The surface that the binder covered on its target, a cupin domain-containing protein from Brevundimonas, was a stretch of β-strands rich in aromatic and other nonpolar side chains, bordered by loops and an acidic, partly helical N-terminal segment. The binder was a 63-residue minibinder with two helices. All structures and binding effects described here were computed, and none was measured.

Target sequence: MSDSEDDFTAEEVAMNLGLSPHPEGGYFRLFPGQEPDAERVATYRLLIADSDPQWVPMDQEEMWTCYMGGPLRLEIATGGPVHSESSNAGDGYWMSAPAGAWVRLVPHGAWALAGRIAKPDPQLH

Starting binder sequence: KKFKDLSEEEKKDIREFLAALAKNIEKEEKKIKEEGGTESRERYLKLLKMIYKVMKKKIESDQ

Co-folded model of the target and the binder:
Amino acid sequence: MSDSEDDFTAEEVAMNLGLSPHPEGGYFRLFPGQEPDAERVATYRLLIADSDPQWVPMDQEEMWTCYMGGPLRLEIATGGPVHSESSNAGDGYWMSAPAGAWVRLVPHGAWALAGRIAKPDPQLH
Amino acid sequence: KKFKDLSEEEKKDIREFLAALAKNIEKEEKKIKEEGGTESRERYLKLLKMIYKVMKKKIESDQ
């Protein structure tokens, strides 16, 4: 993603994808057109740079990748030292966090648009 | 992990996401062809295509 004359702002991304505010900050939306009875769902997650991203406990395994902006860093705490993985739009990597971990998502730059794949949570995605 | 190292369940989920995105792109292309483009419609289509291209690259990176 080296050509940037048509870069999107975070506001444009949120508006165009129909994203709603996320309780943990930024914006999100279930990806449209997925099967209603799928065991796992994909979610758009738009993460806005801030100075204090929240640690969130994970009840289930989840998987993340960066689509635009970023890179995106996934920080993972399982009881020992914090581990991190990163993804950007140009790589082929998917980052996983195991059930029982604490995670936080840190966009590098102003924002990152990410994909999250996990079991559906009617309260959170 | 690279795509090839994901579980078959995870691969299925990603392929279904990509298929749904492709349908959304086709829908928007048809709308523009039939109703005319606006700046908003063209930017939305561009955004969807950028995401699609990224996902295809991630799926194909070690295939």

Below, names such as F31 always denote target residues, while binder residues are given by position. Initially the binder's N-terminal loop lay against W94, its first helix crossed M63 and F31, and its second ran from F8 past Y67 to D91. Each candidate was made from and compared with the template, the best design up to that point.

The first candidate changed V to L at position 54, which rested on Y67 and A89, and K to L at position 57, which grazed G90. It likely lost to the template on predicted binding. The leucines met M68 and G90, respectively, suggesting that the longer side chain at 54 did not fit where valine had sat.

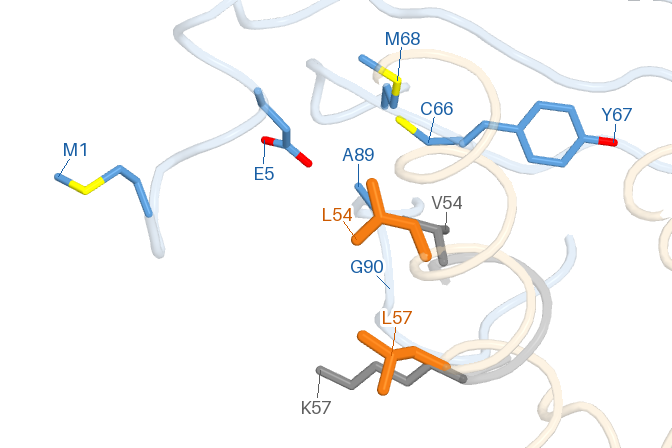
V to L at position 54 and K to L at position 57 near Y67, M68, A89 and G90, with old side chains gray, new ones orange and target residues blue. Only one of the repeated predictions is pictured each time, with dashes for its possible hydrogen bonds; the text follows the consensus of the predictions, so the two can differ.

The next combined A to K at position 20, which touched F31, with N to L at position 24 and K to R at position 57, both at the fringe of the interface. Binding was predicted to be essentially unchanged. Lysine reached Q34, leucine met F31 and arginine hydrogen-bonded to the A89 backbone, apparently for little net benefit.

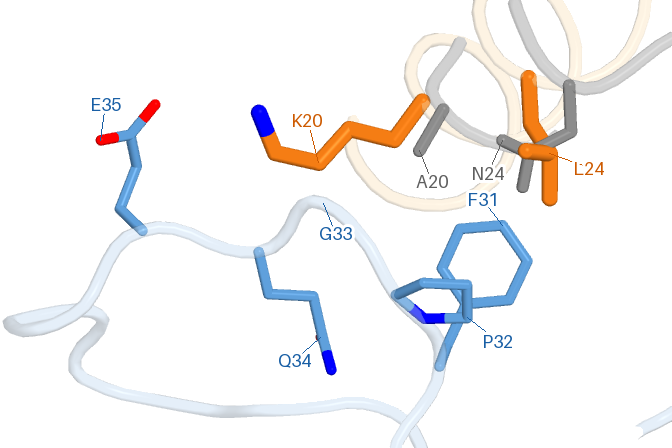
A to K at position 20 and N to L at position 24, beside F31, P32 and Q34.

In the second helix, L to V at position 48, slightly in contact with L17 and Y44, accompanied K to I at position 58, where lysine formed a salt bridge with D91 and hydrogen bonds to T65, S87 and nearby backbone. Computed affinity appeared lower. Isoleucine at 58 touched only G92, and losing the polar network was the probable cost.

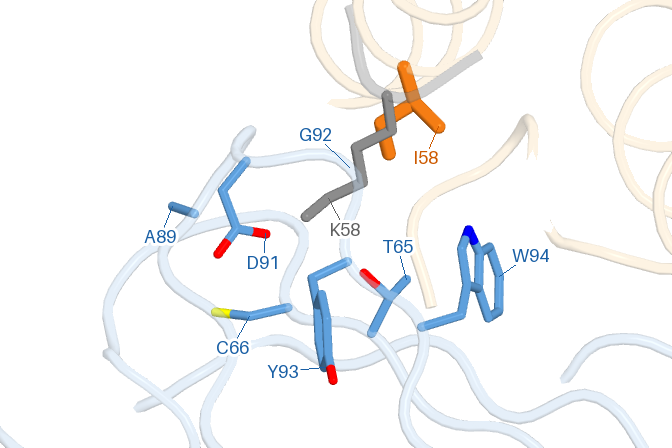
K to I at position 58, among T65, D91, G92 and W94.

Another candidate changed E to R at position 9, near E39; R to P at position 43, which touched F8 and paired with E12; and M to S at position 50, on F8 and M68. The prediction was a likely tie. The new arginine paired with E61, while proline and serine largely withdrew from the target. Either the lost contacts mattered little or the gains offset them.

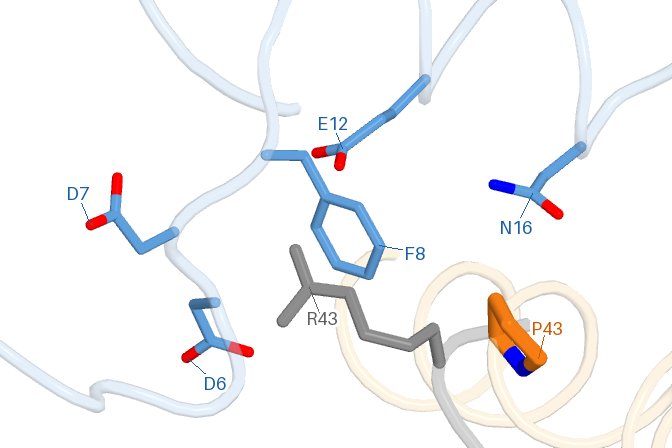
R to P at position 43, near F8, E12 and N16.

K to L at position 2, which lay on Y93, came with F to V at position 17, which contacted F31, A42 and Y67. The pair was predicted to make a better binder and became the template. Leucine covered G92 as well as Y93, and valine retained F31 and A42. Better loop packing or an easier fit for the first helix could have been responsible.

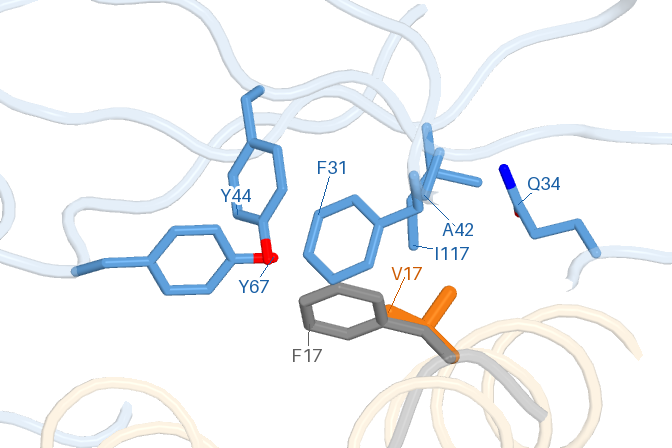
F to V at position 17, among F31, A42, Y67 and I117.

On this template, L to Y at position 2, over G92 and Y93, was paired with V to F at position 54, against Y67 and A89. Modelled affinity seemed to fall. Tyrosine kept only Y93, and phenylalanine met G90 in place of valine's partners, again suggesting limited room at 54.

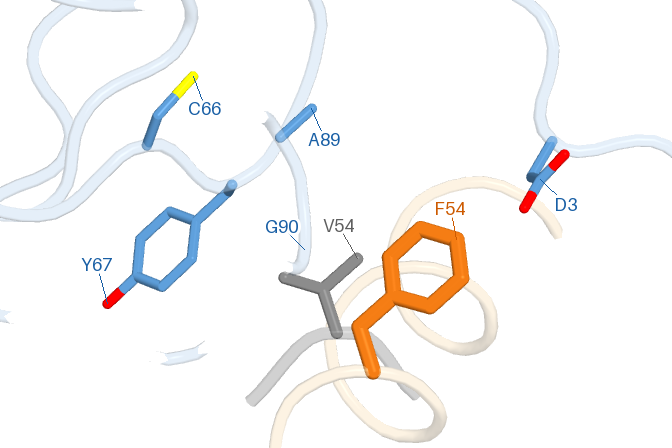
V to F at position 54, near Y67, A89 and G90.

Next came E to G at position 10, beside E61 and M63; I to W at position 14, on M63 and W94; and K to F at position 58, the partner of D91. The candidate likely lost on computed binding. Glycine made no lasting contact, tryptophan added I117, and phenylalanine lay on W94. A ring presumably could not replace the lysine's charge and hydrogen bonds.

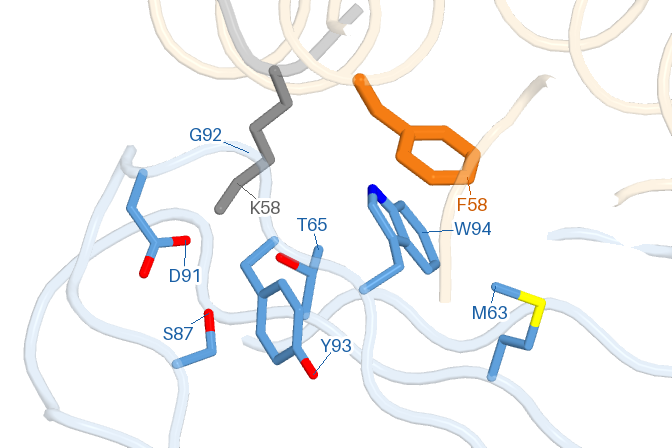
K to F at position 58, among T65, S87, D91 and W94.

N to L at position 24, hydrogen-bonded to the P32 backbone, was combined with M to N at position 55, which rested on Y67 and W94. These mutations were predicted to leave binding about the same. Leucine still touched P32 and asparagine still touched Y67, which may have been enough.

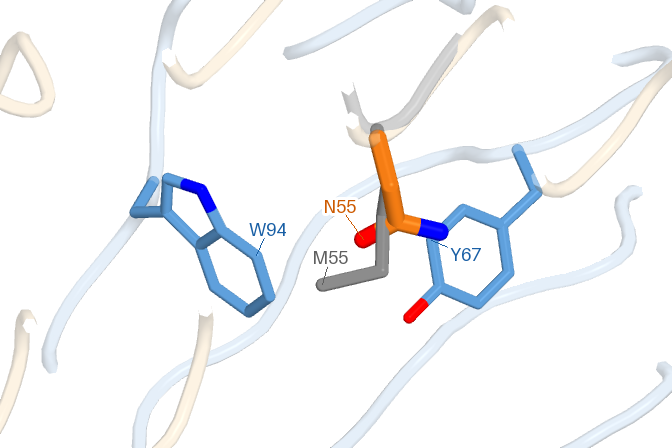
M to N at position 55, beside Y67 and W94.

The ninth candidate changed A to F at position 20, just reaching P32 and G33; L to F at position 47, seated among F8, V13, L17 and M68; and K to S at position 58, bonded to T65, S87 and D91. Predicted affinity came out far lower. The rings added Q34 and N16, respectively, but serine scarcely reached G92. Loss of the lysine network, perhaps compounded by crowding at 47, was a plausible cause.

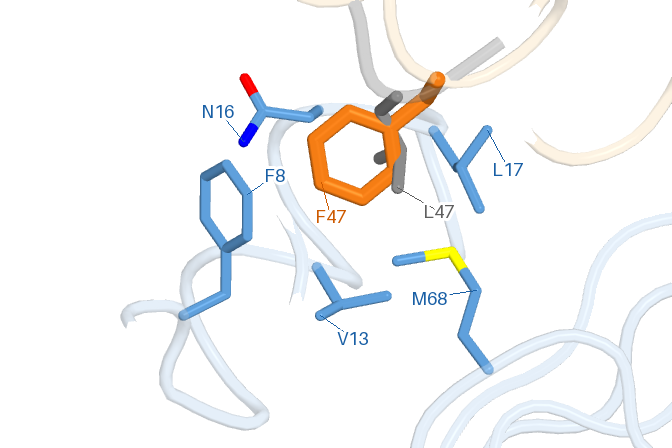
L to F at position 47, among F8, V13, N16, L17 and M68.

K to E at position 1, whose backbone bonded to that of W94, was joined by F to Y at position 3, which brushed G92, and A to V at position 20, which brushed P32 and G33. The predicted result was a likely loss. Tyrosine engaged S84, E85 and Y93, and valine met G33 and Q34, but position 1 came away from the target. Glutamate may have been poorly suited to this acidic surface.

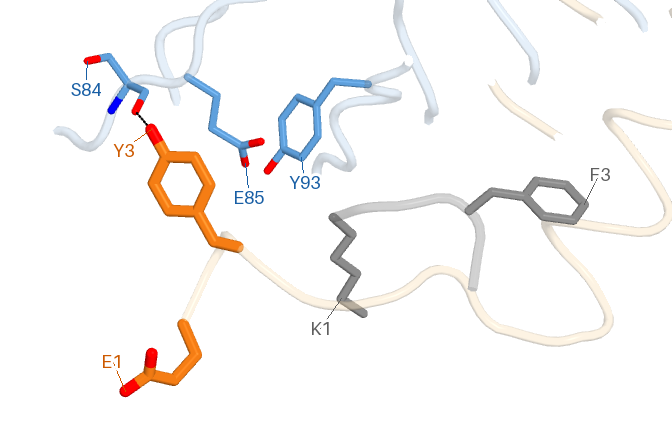
F to Y at position 3 and K to E at position 1, with S84, E85 and Y93 drawn and the old binder laid onto the new pose.

The following candidate changed L to F at position 6, on W94; I to Y at position 14, on M63 and W94; and V to Y at position 54, on Y67 and A89. It was predicted to be a much poorer binder. Position 6 gained M63 as 14 lost it, and 54 left A89 while reaching E5 and M68. Together the rings were probably too bulky, despite a new hydrogen bond to E5.

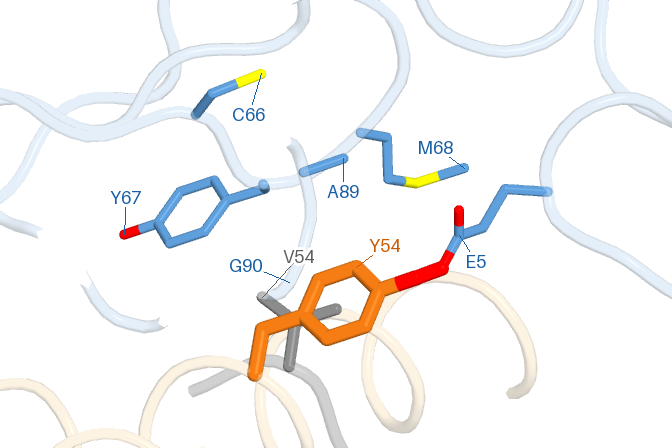
V to Y at position 54, near E5, Y67, M68 and A89.

K to P at position 1, backbone-bonded to W94, came with A to L at position 20, at the edge of P32 and G33, and S to M at position 61, at the edge of G92. Computed affinity appeared higher, and all three mutations entered the template. Proline preserved the backbone bond, leucine spread across F31, G33 and Q34, and methionine lay against D91. Filling out loose margins may have helped, although no mutation was tested alone.

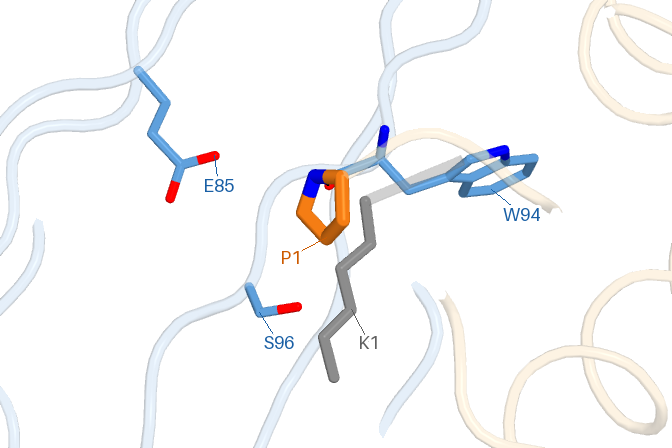
K to P at position 1, near E85, W94 and S96.

The second helix then received R to V at position 43, which engaged D7, F8 and E12; L to S at position 47, against F8, L17 and M68; and L to F at position 48, loosely beside L17 and Y44. This candidate likely lost heavily on predicted binding. Valine met N16, serine kept only L17, and phenylalanine touched Y44. The binder shifted and lost contacts in its N-terminal loop, plausibly because the nonpolar anchor at 47 was gone.

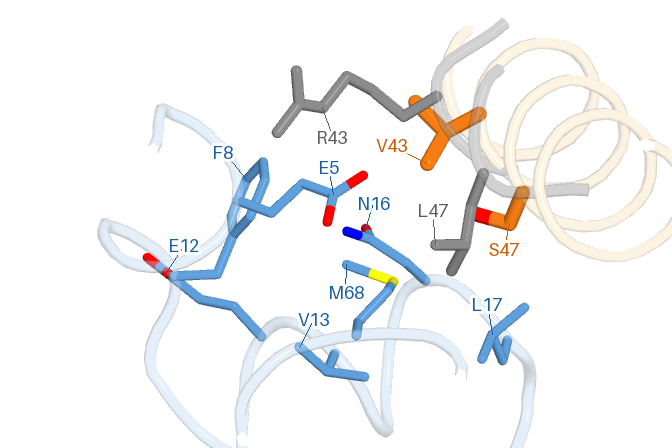
R to V at position 43 and L to S at position 47, near F8, E12, L17 and M68.

Another candidate carried L to I at position 20, over F31, G33 and Q34; Y to K at position 44, against N16; and V to T at position 54, against Y67 and A89. Binding was predicted to stay much as it was. Isoleucine retained F31 and Q34, and lysine retained N16. Threonine kept both partners and hydrogen-bonded to the Y67 backbone, presumably fitting because it shares valine's shape.

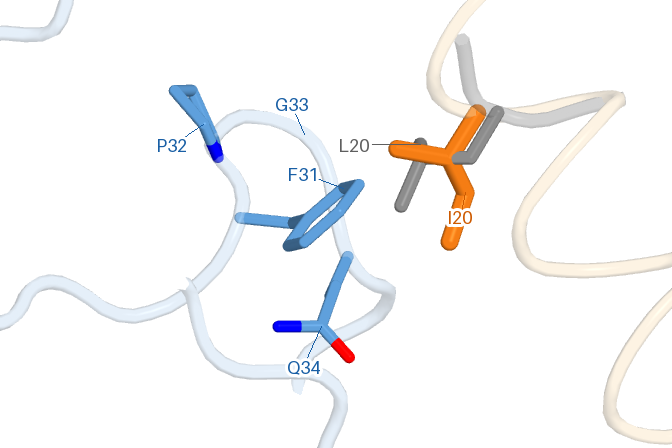
L to I at position 20, beside F31, G33 and Q34.

N to F at position 24, bonded to the P32 backbone, was paired with L to K at position 48, which skirted L17 and Y44. Modelled affinity seemed to drop sharply. Phenylalanine lay on P32 without the hydrogen bond, lysine pressed on L17, and position 17 lost a contact with I117. Both the ring's bulk and a charge beside a nonpolar patch could have contributed.

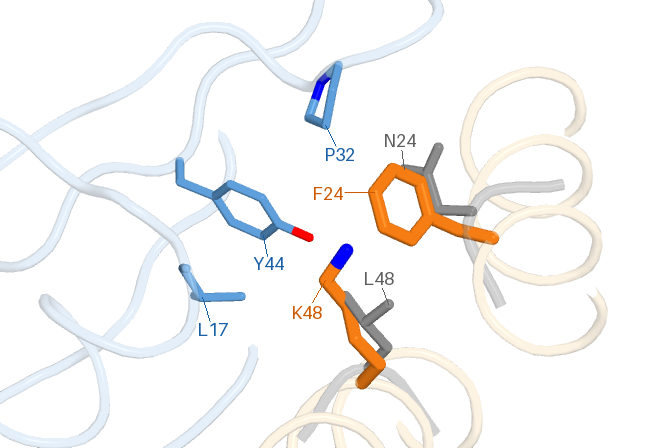
N to F at position 24 and L to K at position 48, with L17, P32 and Y44.

Then came E to Y at position 10, beside E61 and M63; L to M at position 20, over F31, G33 and Q34; and M to L at position 55, on Y67 and W94. They likely tied with the template on computed binding. Tyrosine hydrogen-bonded to E61 and added I117, methionine gave up F31, and leucine held both aromatic partners. Any relief of charge repulsion may have been offset by lost packing.

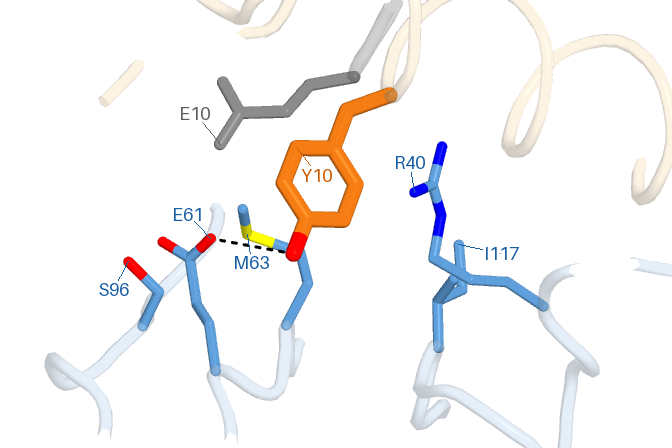
E to Y at position 10, among R40, E61, M63 and I117.

E to K at position 9, which had no stable partner, was tried with N to F at position 24, the hydrogen-bond donor to P32. The pair was predicted to make a poorer binder. Lysine paired with E39 but lay near the positive R40, phenylalanine rested on P32, and position 17 again lost I117. Since arginine at 9 and leucine at 24 had appeared in ties, the ring was the likelier cause.

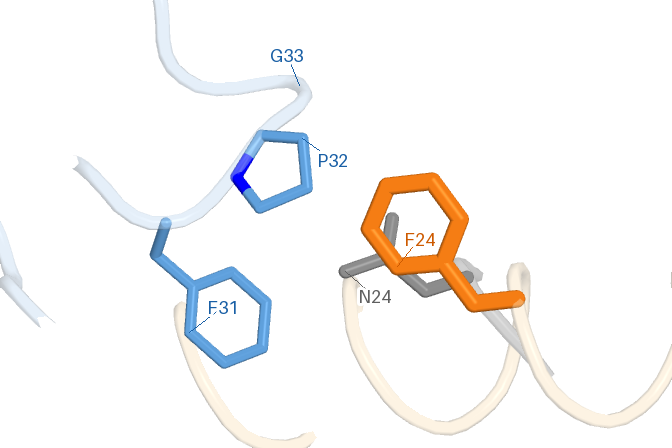
N to F at position 24, beside F31, P32 and G33.

A further candidate changed E to D at position 10, beside E61 and M63; R to I at position 43, engaged with D7, F8 and E12; and K to R at position 57, grazing G90. Predicted affinity seemed to remain where it was. Aspartate paired with R40, isoleucine met N16 and arginine bonded to the A89 backbone. The N-terminal loop exchanged contacts at G92, Y93 and W94 for L74, I76 and H83, so gains and losses may have balanced.

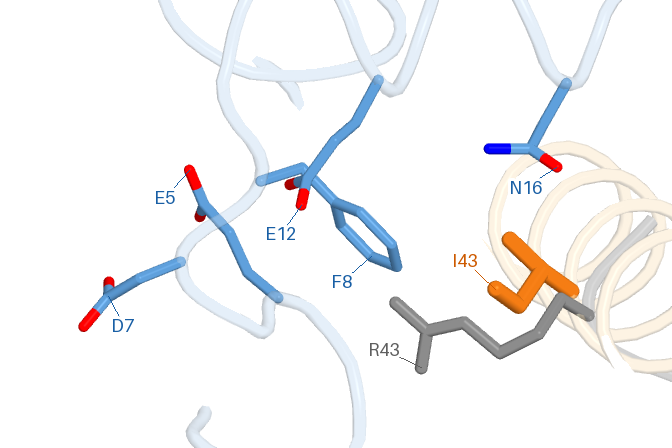
R to I at position 43, near D7, F8, E12 and N16.

The best design overall was therefore the twelfth candidate, which carried K to P at position 1, K to L at position 2, F to V at position 17, A to L at position 20 and S to M at position 61. It was predicted to bind far better than the starting design, and its interface was modelled with confidence.

Final binder sequence: PLFKDLSEEEKKDIREVLALLAKNIEKEEKKIKEEGGTESRERYLKLLKMIYKVMKKKIEMDQ

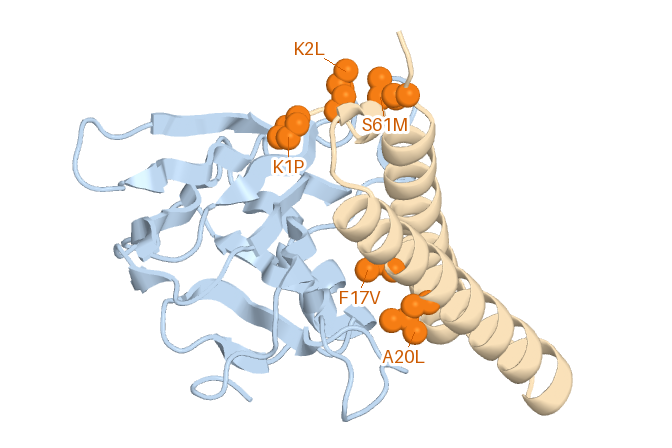
The final complex, with the target pale blue, the binder pale orange and side chains that differ from the start as orange spheres.

Because mutations always came in groups, preferences at single positions remained inferences. In the second helix, the predictions favored lysine at 58 for the polar site formed by T65, S87 and D91, leucine at 47 for the patch of F8, L17 and M68, and a small branched residue, valine or threonine, at 54. Isoleucine at 51 also lay centrally but was never varied. In the first helix they favored aliphatic side chains: isoleucine at 14, valine at 17, and leucine, isoleucine or methionine at 20. At the ends, they favored proline at 1, leucine at 2 and methionine at 61, while positions 43, 44, 50 and 55 tolerated change. Candidates were predicted to bind less well whenever they replaced the lysine at 58 or the leucines at 47 or 48, enlarged position 54, or placed aromatic rings at 14 or 24.